Side-chain substitutions in a nanobody modelled against an actinomycete iron-sulfur protein

The target was a 2Fe-2S iron-sulfur cluster-binding protein from Actinomycetes, possibly one domain of it. The site comprised short strands, neighbouring loops and part of the glycine- and proline-rich N-terminal segment. All structures and binding outcomes here were computed, with no affinity measurements behind them.

Target sequence: MTSGAGSPGRSPRPDGPAPHQPAGPPGSGPEVSFARSGLTVPWNDAQESLLELAEACDVPVKWSCRTGVCHTCELALMSGTVNYSPDPVEPPAEGNILICCSKPAGGIVLDL

Starting nanobody sequence: EVQLVESGGGLVQAGGSLRLSCVASGIILENNIMAWYRQPPGNERDWVATIHKEKTLYADSVKGRFTVSRDNAKNTLYLQMNSLEPEDTATYYCWDLFRQIWGQGTLVTVSS

Here is the predicted structure of the unmutated complex.
Amino acid sequence: MTSGAGSPGRSPRPDGPAPHQPAGPPGSGPEVSFARSGLTVPWNDAQESLLELAEACDVPVKWSCRTGVCHTCELALMSGTVNYSPDPVEPPAEGNILICCSKPAGGIVLDL
Amino acid sequence: EVQLVESGGGLVQAGGSLRLSCVASGIILENNIMAWYRQPPGNERDWVATIHKEKTLYADSVKGRFTVSRDNAKNTLYLQMNSLEPEDTATYYCWDLFRQIWGQGTLVTVSS
Repeated sequence: MTSGAGSPGRSPRPDGPAPHQPAGPPGSGPEVSFARSGLTVPWNDAQESLLELAEACDVPVKWSCRTGVCHTCELALMSGTVNYSPDPVEPPAEGNILICCSKPAGGIVLDL
Repeated sequence: EVQLVESGGGLVQAGGSLRLSCVASGIILENNIMAWYRQPPGNERDWVATIHKEKTLYADSVKGRFTVSRDNAKNTLYLQMNSLEPEDTATYYCWDLFRQIWGQGTLVTVSS
């Protein structure tokens, strides 16, 4: 018997809810996978950034400025590419992205 | 029917090694995003590692001791666990991020 469908283990945050699919209708965009959270969700163009998607899924994130200036939202992109809106003031380190100002260009896998 | 079947668990003394296997049927693991989670007795499942293609991510608690790999010809995911500690005692599960399915789990017990 296979295991049932559903969320993988609990959020690493001790007092936060477990990561989950976002509320509302599913998006029709490219798939966004959260490698640590074990969640794959279709991108929804109503979201303004990958940070907003992660927050909607209760995936643990860090941020400060939300505009690509302070790099607090910088994390590794395990695979795929993103588009920025706006472009960061300083580019992230090679292999990393700023989720607060980016959207997936195709299927992506985030170190979250 | 899609199934993931974990095996290779058992009783081992601290400092020992085990290799877990996750054999997939009904799906092809090539290019899927796969993960290992573990559930210590009486606790929630914790993320252990994720693999996509040749890229891997590990939880800090297992980094340097555990190695995830995949054999596409055998449609099998592996977790090599070295330098095992009593805190590694758990039921270990593989997880398919795209299909959102678990295996049945395999129990690893590390005695002090």

Residues were numbered sequentially along each chain, without an antibody numbering scheme. Initially, the binder's CDR1 and CDR2 faced target A35, M78, S79, V109 and D111, its CDR3 lay along G38 and T40, and its framework reached P8 and R36. Each variant was made from, and compared with, the best design so far, termed the template.

The first variant substituted L to I at position 97 in CDR3, where leucine lay against target G38 and formed a backbone hydrogen bond with T40. The modelled complex appeared as stable as the template's. Isoleucine kept these contacts and added target A35 and L39, but binder Y37 and W47 lost hydrogen bonds to the target backbone, perhaps cancelling the gain. Leucine was retained.

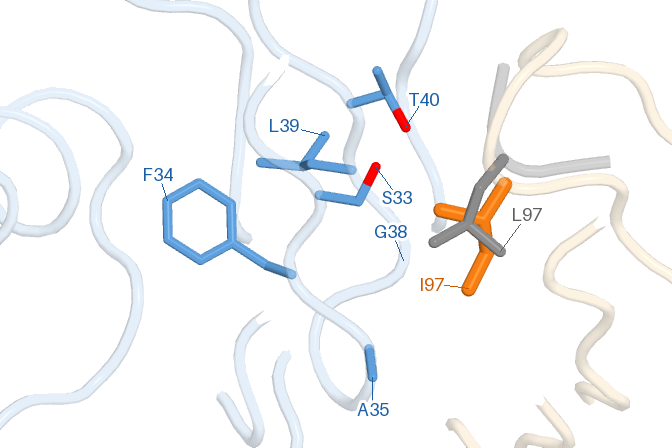
L to I at position 97 beside target A35, G38, L39 and T40, with the old side chain gray, the new one orange and target residues blue. Throughout, dashed lines are the polar contacts of just the one model drawn; the description keeps to bonds found in a majority of the models.

In CDR2, T to V at position 56 replaced a threonine that only grazed target M78. With valine in place, predicted binding was about the same, and the template stood. The contact remained marginal, suggesting that the hydroxyl contributed little.

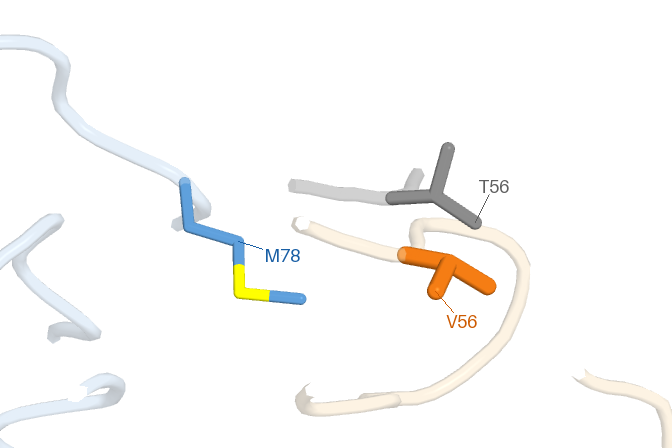
T to V at position 56 near target M78.

F to P at position 98 removed a CDR3 ring that rested on target T40. The binder was predicted to bind just as tightly, and phenylalanine was kept. Proline scarcely reached T40, so that packing was probably dispensable in this template.

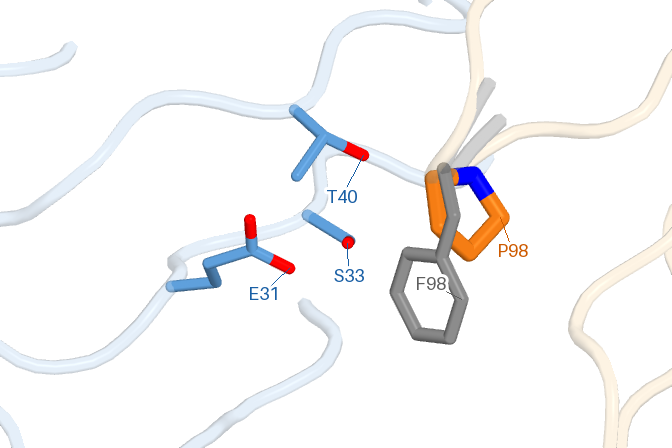
F to P at position 98 with target E31, S33 and T40.

L to F at position 57 altered a CDR2 residue lying against target M78 and D111. Predicted binding fell sharply, and the variant was discarded. No reliable pose emerged; the rigid ring may have fitted poorly where leucine had sat.

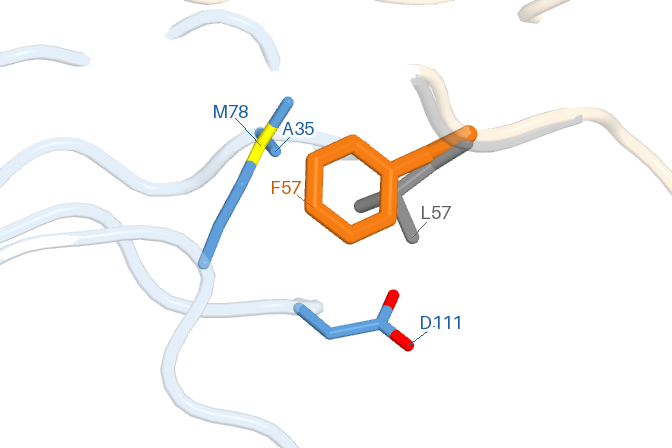
L to F at position 57, laid onto the template's pose, with target A35, M78 and D111.

W to N at position 95 replaced a CDR3 tryptophan that covered target G38 and hydrogen-bonded to its backbone. The substitution was predicted to be strongly unfavorable and was dropped. The binder could not be placed with confidence. Glycine leaves its backbone exposed to a flat ring, and asparagine, although able to hydrogen-bond, presumably offered too little surface.

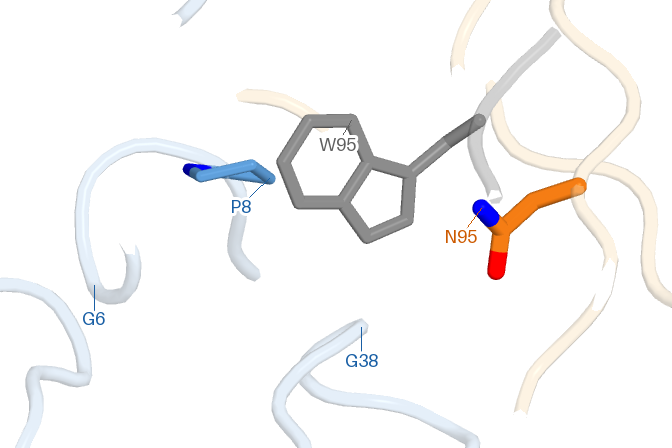
W to N at position 95 with target G6, P8 and G38.

In CDR1, I to Q at position 33 changed the residue in contact with target V109. The modelled complex appeared far less stable, so isoleucine stayed. No dependable binding mode was found, plausibly because a polar amide was a poor partner for valine.

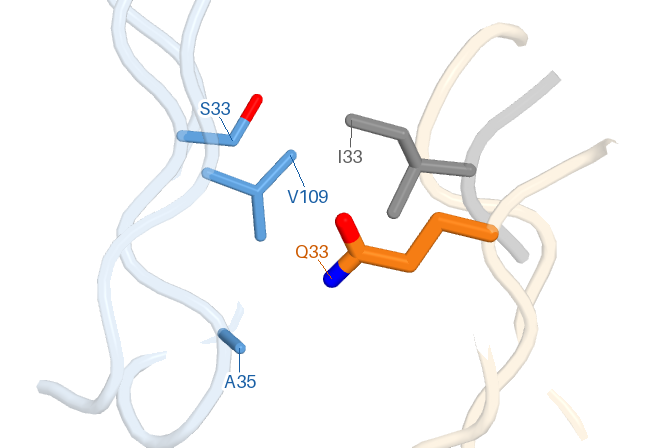
I to Q at position 33 with target S33, A35 and V109.

L to D at position 57 again replaced the leucine against target M78 and D111. With aspartate in place, predicted binding was much weaker, and the template was unchanged. The pose was uncertain, but a carboxylate would be expected to cover methionine poorly and to repel D111.

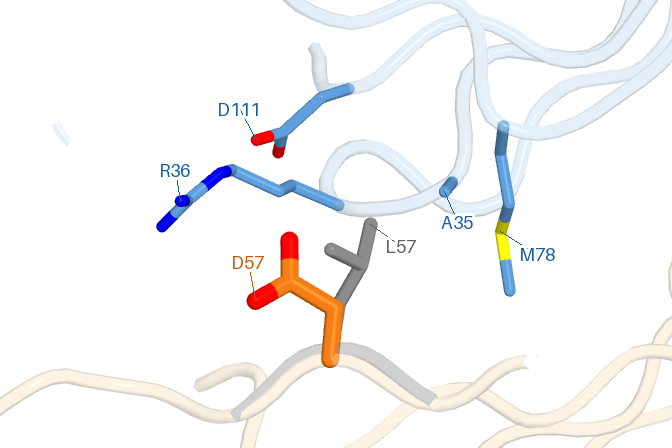
L to D at position 57, laid onto the template's pose, with target A35, R36, M78 and D111.

T to A at position 50 shortened a CDR2 threonine that touched target A35 and M78 and hydrogen-bonded to the A35 backbone. The binder was predicted to bind far less tightly, and threonine was kept. No convincing complex formed in the model, possibly because alanine lacked the hydroxyl for that bond.

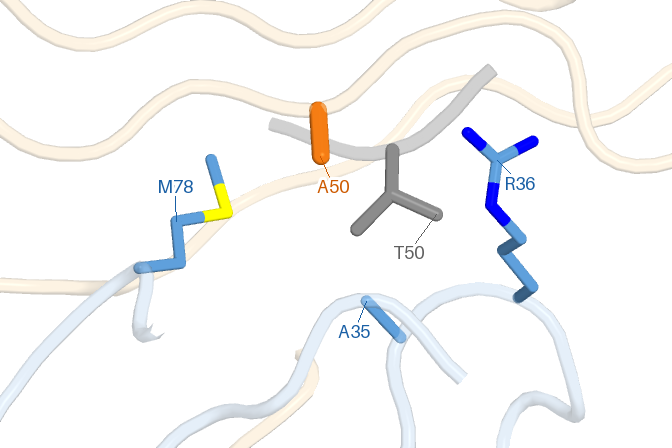
T to A at position 50 with target A35, R36 and M78.

H to Y at position 52 exchanged a CDR2 histidine that contacted target M78 and V109 and hydrogen-bonded to S79. Predicted binding improved, and this variant became the template. Tyrosine lay against S79 and V109, without the hydrogen bond. Elsewhere, binder D46 gained a salt bridge with target R10, W47 reached target P12 and L57 reached target R36, while binder Y37 and W47 each lost a hydrogen bond. The larger ring may have seated the binder better, although the benefit could have arisen partly at these distant contacts.

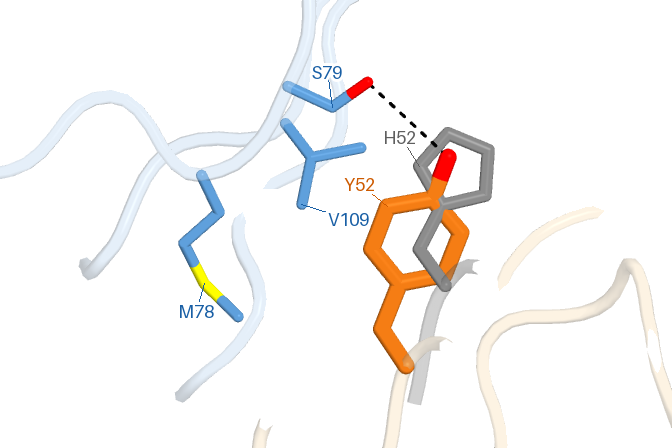
H to Y at position 52 with target M78, S79 and V109.

I to L at position 33 varied the hydrophobic residue against target V109. The substitution was predicted to be favorable and was carried forward. Leucine held the same contact, and binder F98 now also met V109. Together with the glutamine result, this suggested that V109 preferred nonpolar neighbours, with leucine's branching perhaps making room for the ring.

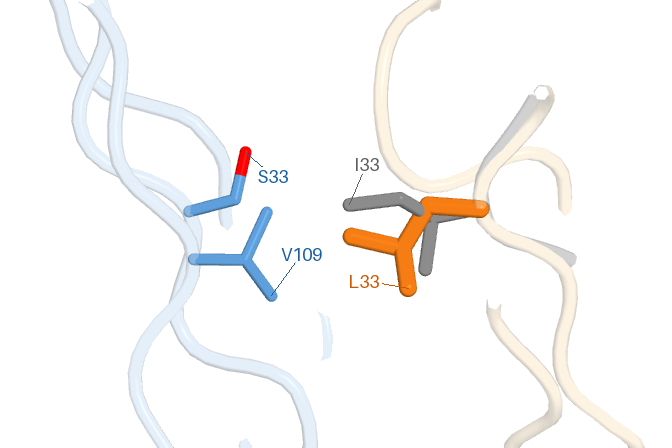
I to L at position 33 with target S33 and V109.

Y to T at position 52 removed the ring lying over target S79 and V109. The modelled complex appeared much less stable, and tyrosine remained. Threonine only brushed target M78 and V109, binder K55 lost its hydrogen bond to the M78 backbone, and binder F98 left V109. A short side chain evidently could not fill this space.

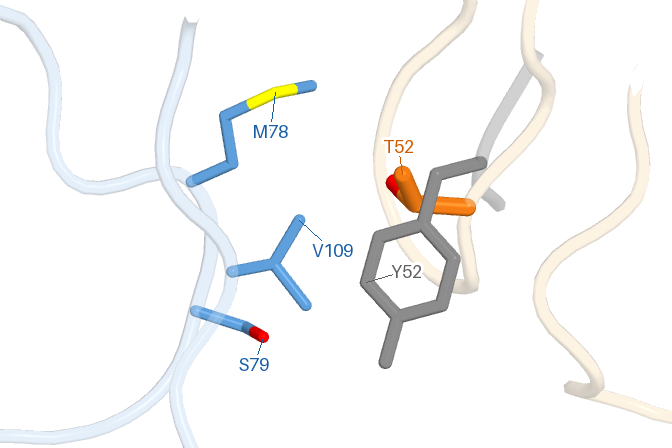
Y to T at position 52 with target M78, S79 and V109.

K to S at position 53 replaced a CDR2 lysine at the fringe of target S79. With serine in place, predicted binding was essentially unaltered, and lysine stayed. Serine made no persistent contact. Binder W95, Q100 and W102 lost interactions with target G6 and S7, which implied that the far end of the N-terminal segment contributed little.

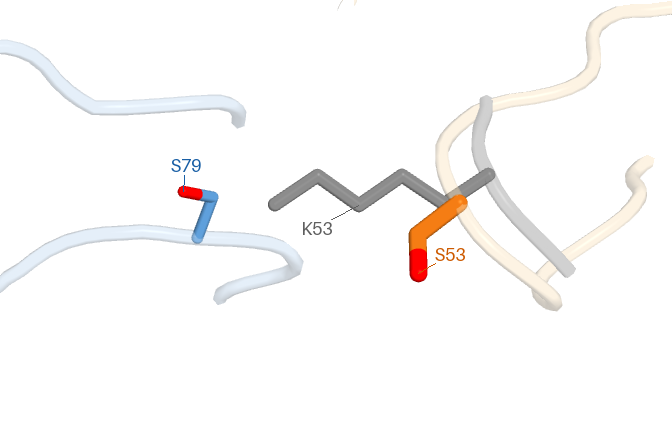
K to S at position 53 near target S79.

Q to R at position 100 changed a CDR3 glutamine that hydrogen-bonded to the backbone of target G6 and G38 and lay against L39. The binder was predicted to bind less tightly, and the variant was set aside. Arginine formed a salt bridge with target E31 and a hydrogen bond to the T40 backbone, but the pose shifted. Although binder Y37 gained a bond to target G38, it left G9, and binder E44 and R45 lost contacts with target R10. The new ion pair apparently did not repay these losses.

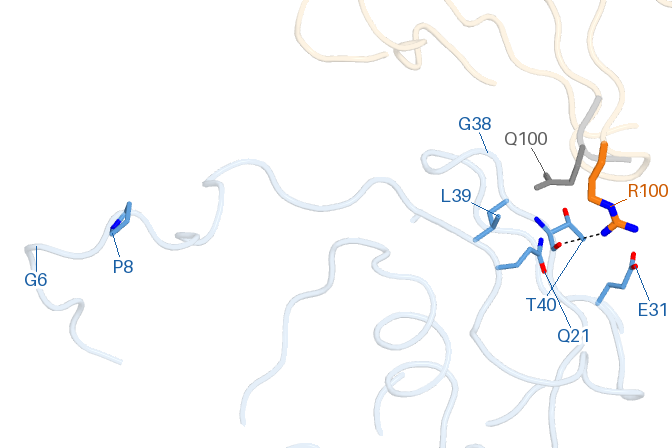
Q to R at position 100 with target G6, E31, G38, L39 and T40.

T to I at position 50 replaced the threonine touching and hydrogen-bonded to target A35. Predicted binding dropped steeply, and threonine was retained. No trustworthy pose was obtained. Since a smaller and a larger nonpolar residue had fared alike, the missing hydroxyl was the likeliest shared cause.

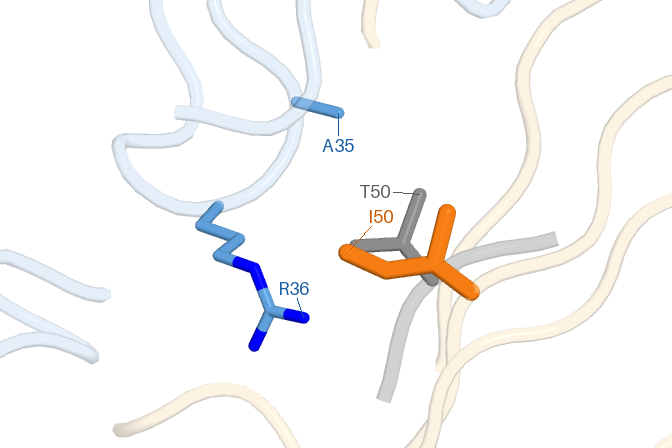
T to I at position 50 with target A35 and R36.

L to I at position 97 was then made in the template containing L33 and Y52, where leucine touched target A35 and G38 and bonded through its backbone to T40. The substitution was predicted to be favorable and was adopted. Isoleucine added target L39, and binder Y52 gained contact with target M78 and a hydrogen bond to S79. Unlike the first attempt, this one cost no hydrogen bonds elsewhere, which may explain why the same substitution helped only here.

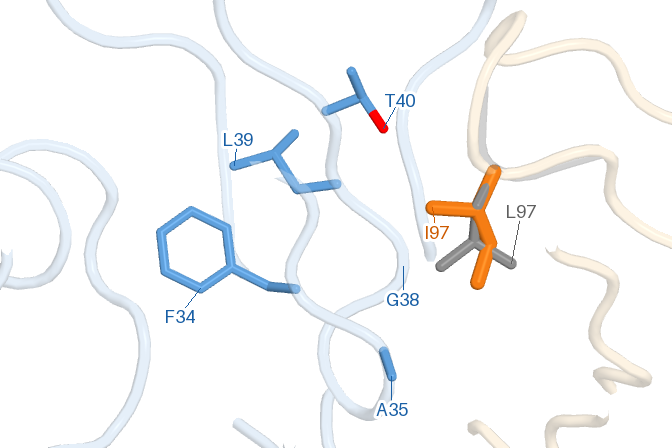
L to I at position 97 with target A35, G38, L39 and T40.

R to S at position 99 replaced a CDR3 arginine with no lasting target contact. The modelled complex appeared less stable, so arginine was kept. Serine likewise stayed clear of the target, while binder L33 gained target A35 and binder Y37 bonded to the R36 backbone. These contacts did not explain the decline.

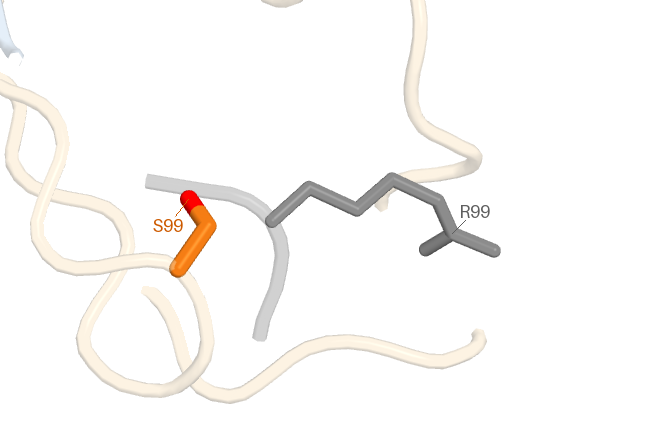
R to S at position 99, with no target residue close enough to be drawn.

I to V at position 97 trimmed the side chain touching target A35, G38 and L39. With valine in place, predicted binding was about the same, and isoleucine stayed. Valine kept G38, L39 and the backbone bond to T40, while binder L33 took over contact with A35, perhaps compensating for the shorter side chain.

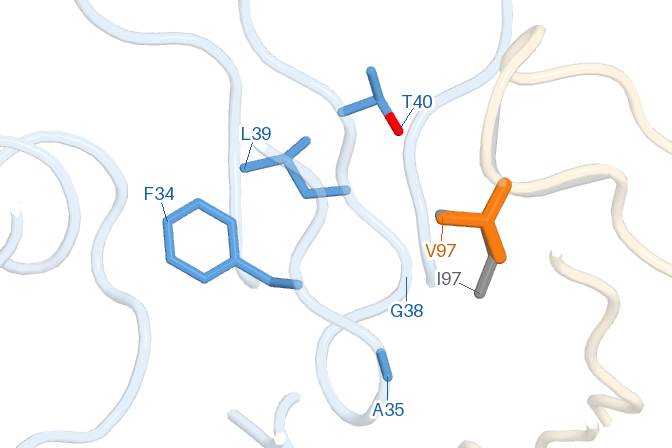
I to V at position 97 with target A35, G38, L39 and T40.

R to F at position 99 again replaced the arginine that stood clear of the target. The binder was predicted to bind less tightly, and the template was retained. Phenylalanine made no steady contact either, but the pose moved, gaining interactions with target A35, R36 and G38 and losing some with G9 and R10. As serine had also weakened predicted binding, arginine may have acted indirectly, through charge or loop conformation.

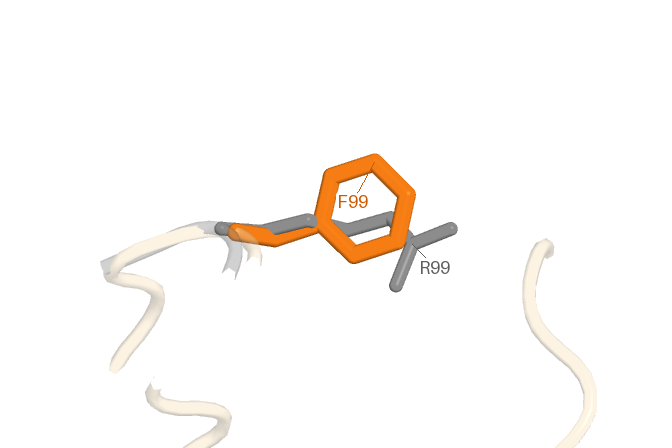
R to F at position 99, with no target residue near enough to be shown.

L to Y at position 57 replaced the leucine now lying against target R36, M78 and D111. Predicted binding was reduced, and leucine was kept. Tyrosine contacted the same residues, but binder K55 lost its bond to the M78 backbone, and binder W95 left target G6 and S7 as binder Y37 gained P8. As with phenylalanine, the ring's bulk probably disturbed the local fit.

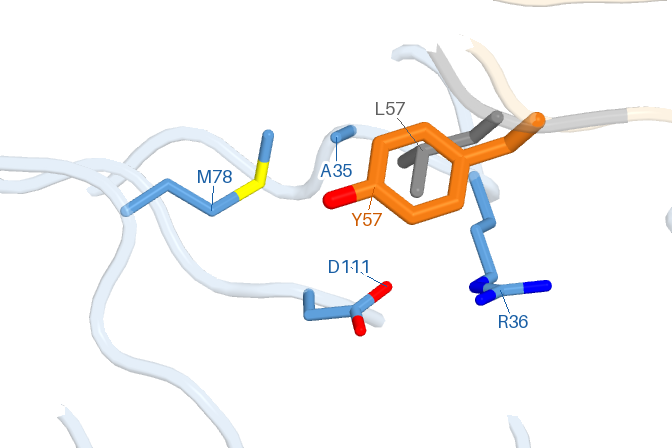
L to Y at position 57 with target R36, M78 and D111.

The best design overall combined I to L at position 33, H to Y at position 52 and L to I at position 97. It was predicted to bind far better than the starting nanobody, with a confidently modelled interface.

Final nanobody sequence: EVQLVESGGGLVQAGGSLRLSCVASGIILENNLMAWYRQPPGNERDWVATIYKEKTLYADSVKGRFTVSRDNAKNTLYLQMNSLEPEDTATYYCWDIFRQIWGQGTLVTVSS

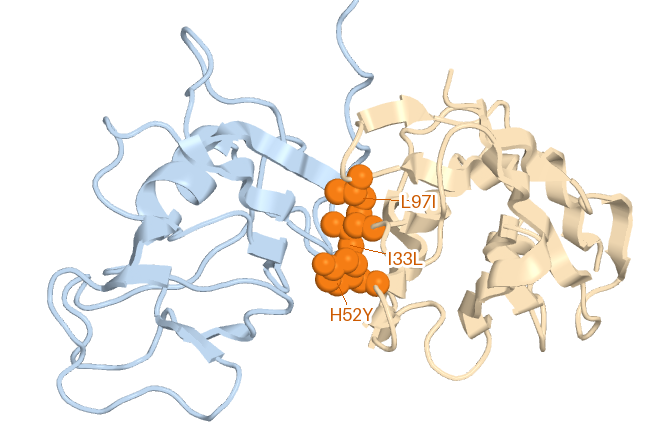
The whole final complex, with the target pale blue, the binder pale orange and side chains that differ from the start as orange spheres.

Taken together, the predictions favored close nonpolar cover of target M78 and V109, supplied by leucine at binder positions 33 and 57 and a large ring, preferably tyrosine, at 52. Along target A35 to T40, they favored hydrogen bonds to the exposed backbone from binder T50, W95 and Q100, with isoleucine or valine at 97 against L39. Framework residues 44 to 47 held target R10, the acidic E44 and D46 forming salt bridges, and arginine was preferred at binder position 99 despite making no steady contact. Binder positions 53, 56 and 98 tolerated the substitutions tried. The predictions disfavored a polar residue at 33, a nonpolar one at 50, short side chains at 52 and 95, aromatic or acidic residues at 57, and an arginine at 100 that reached target E31 at the expense of the existing pose.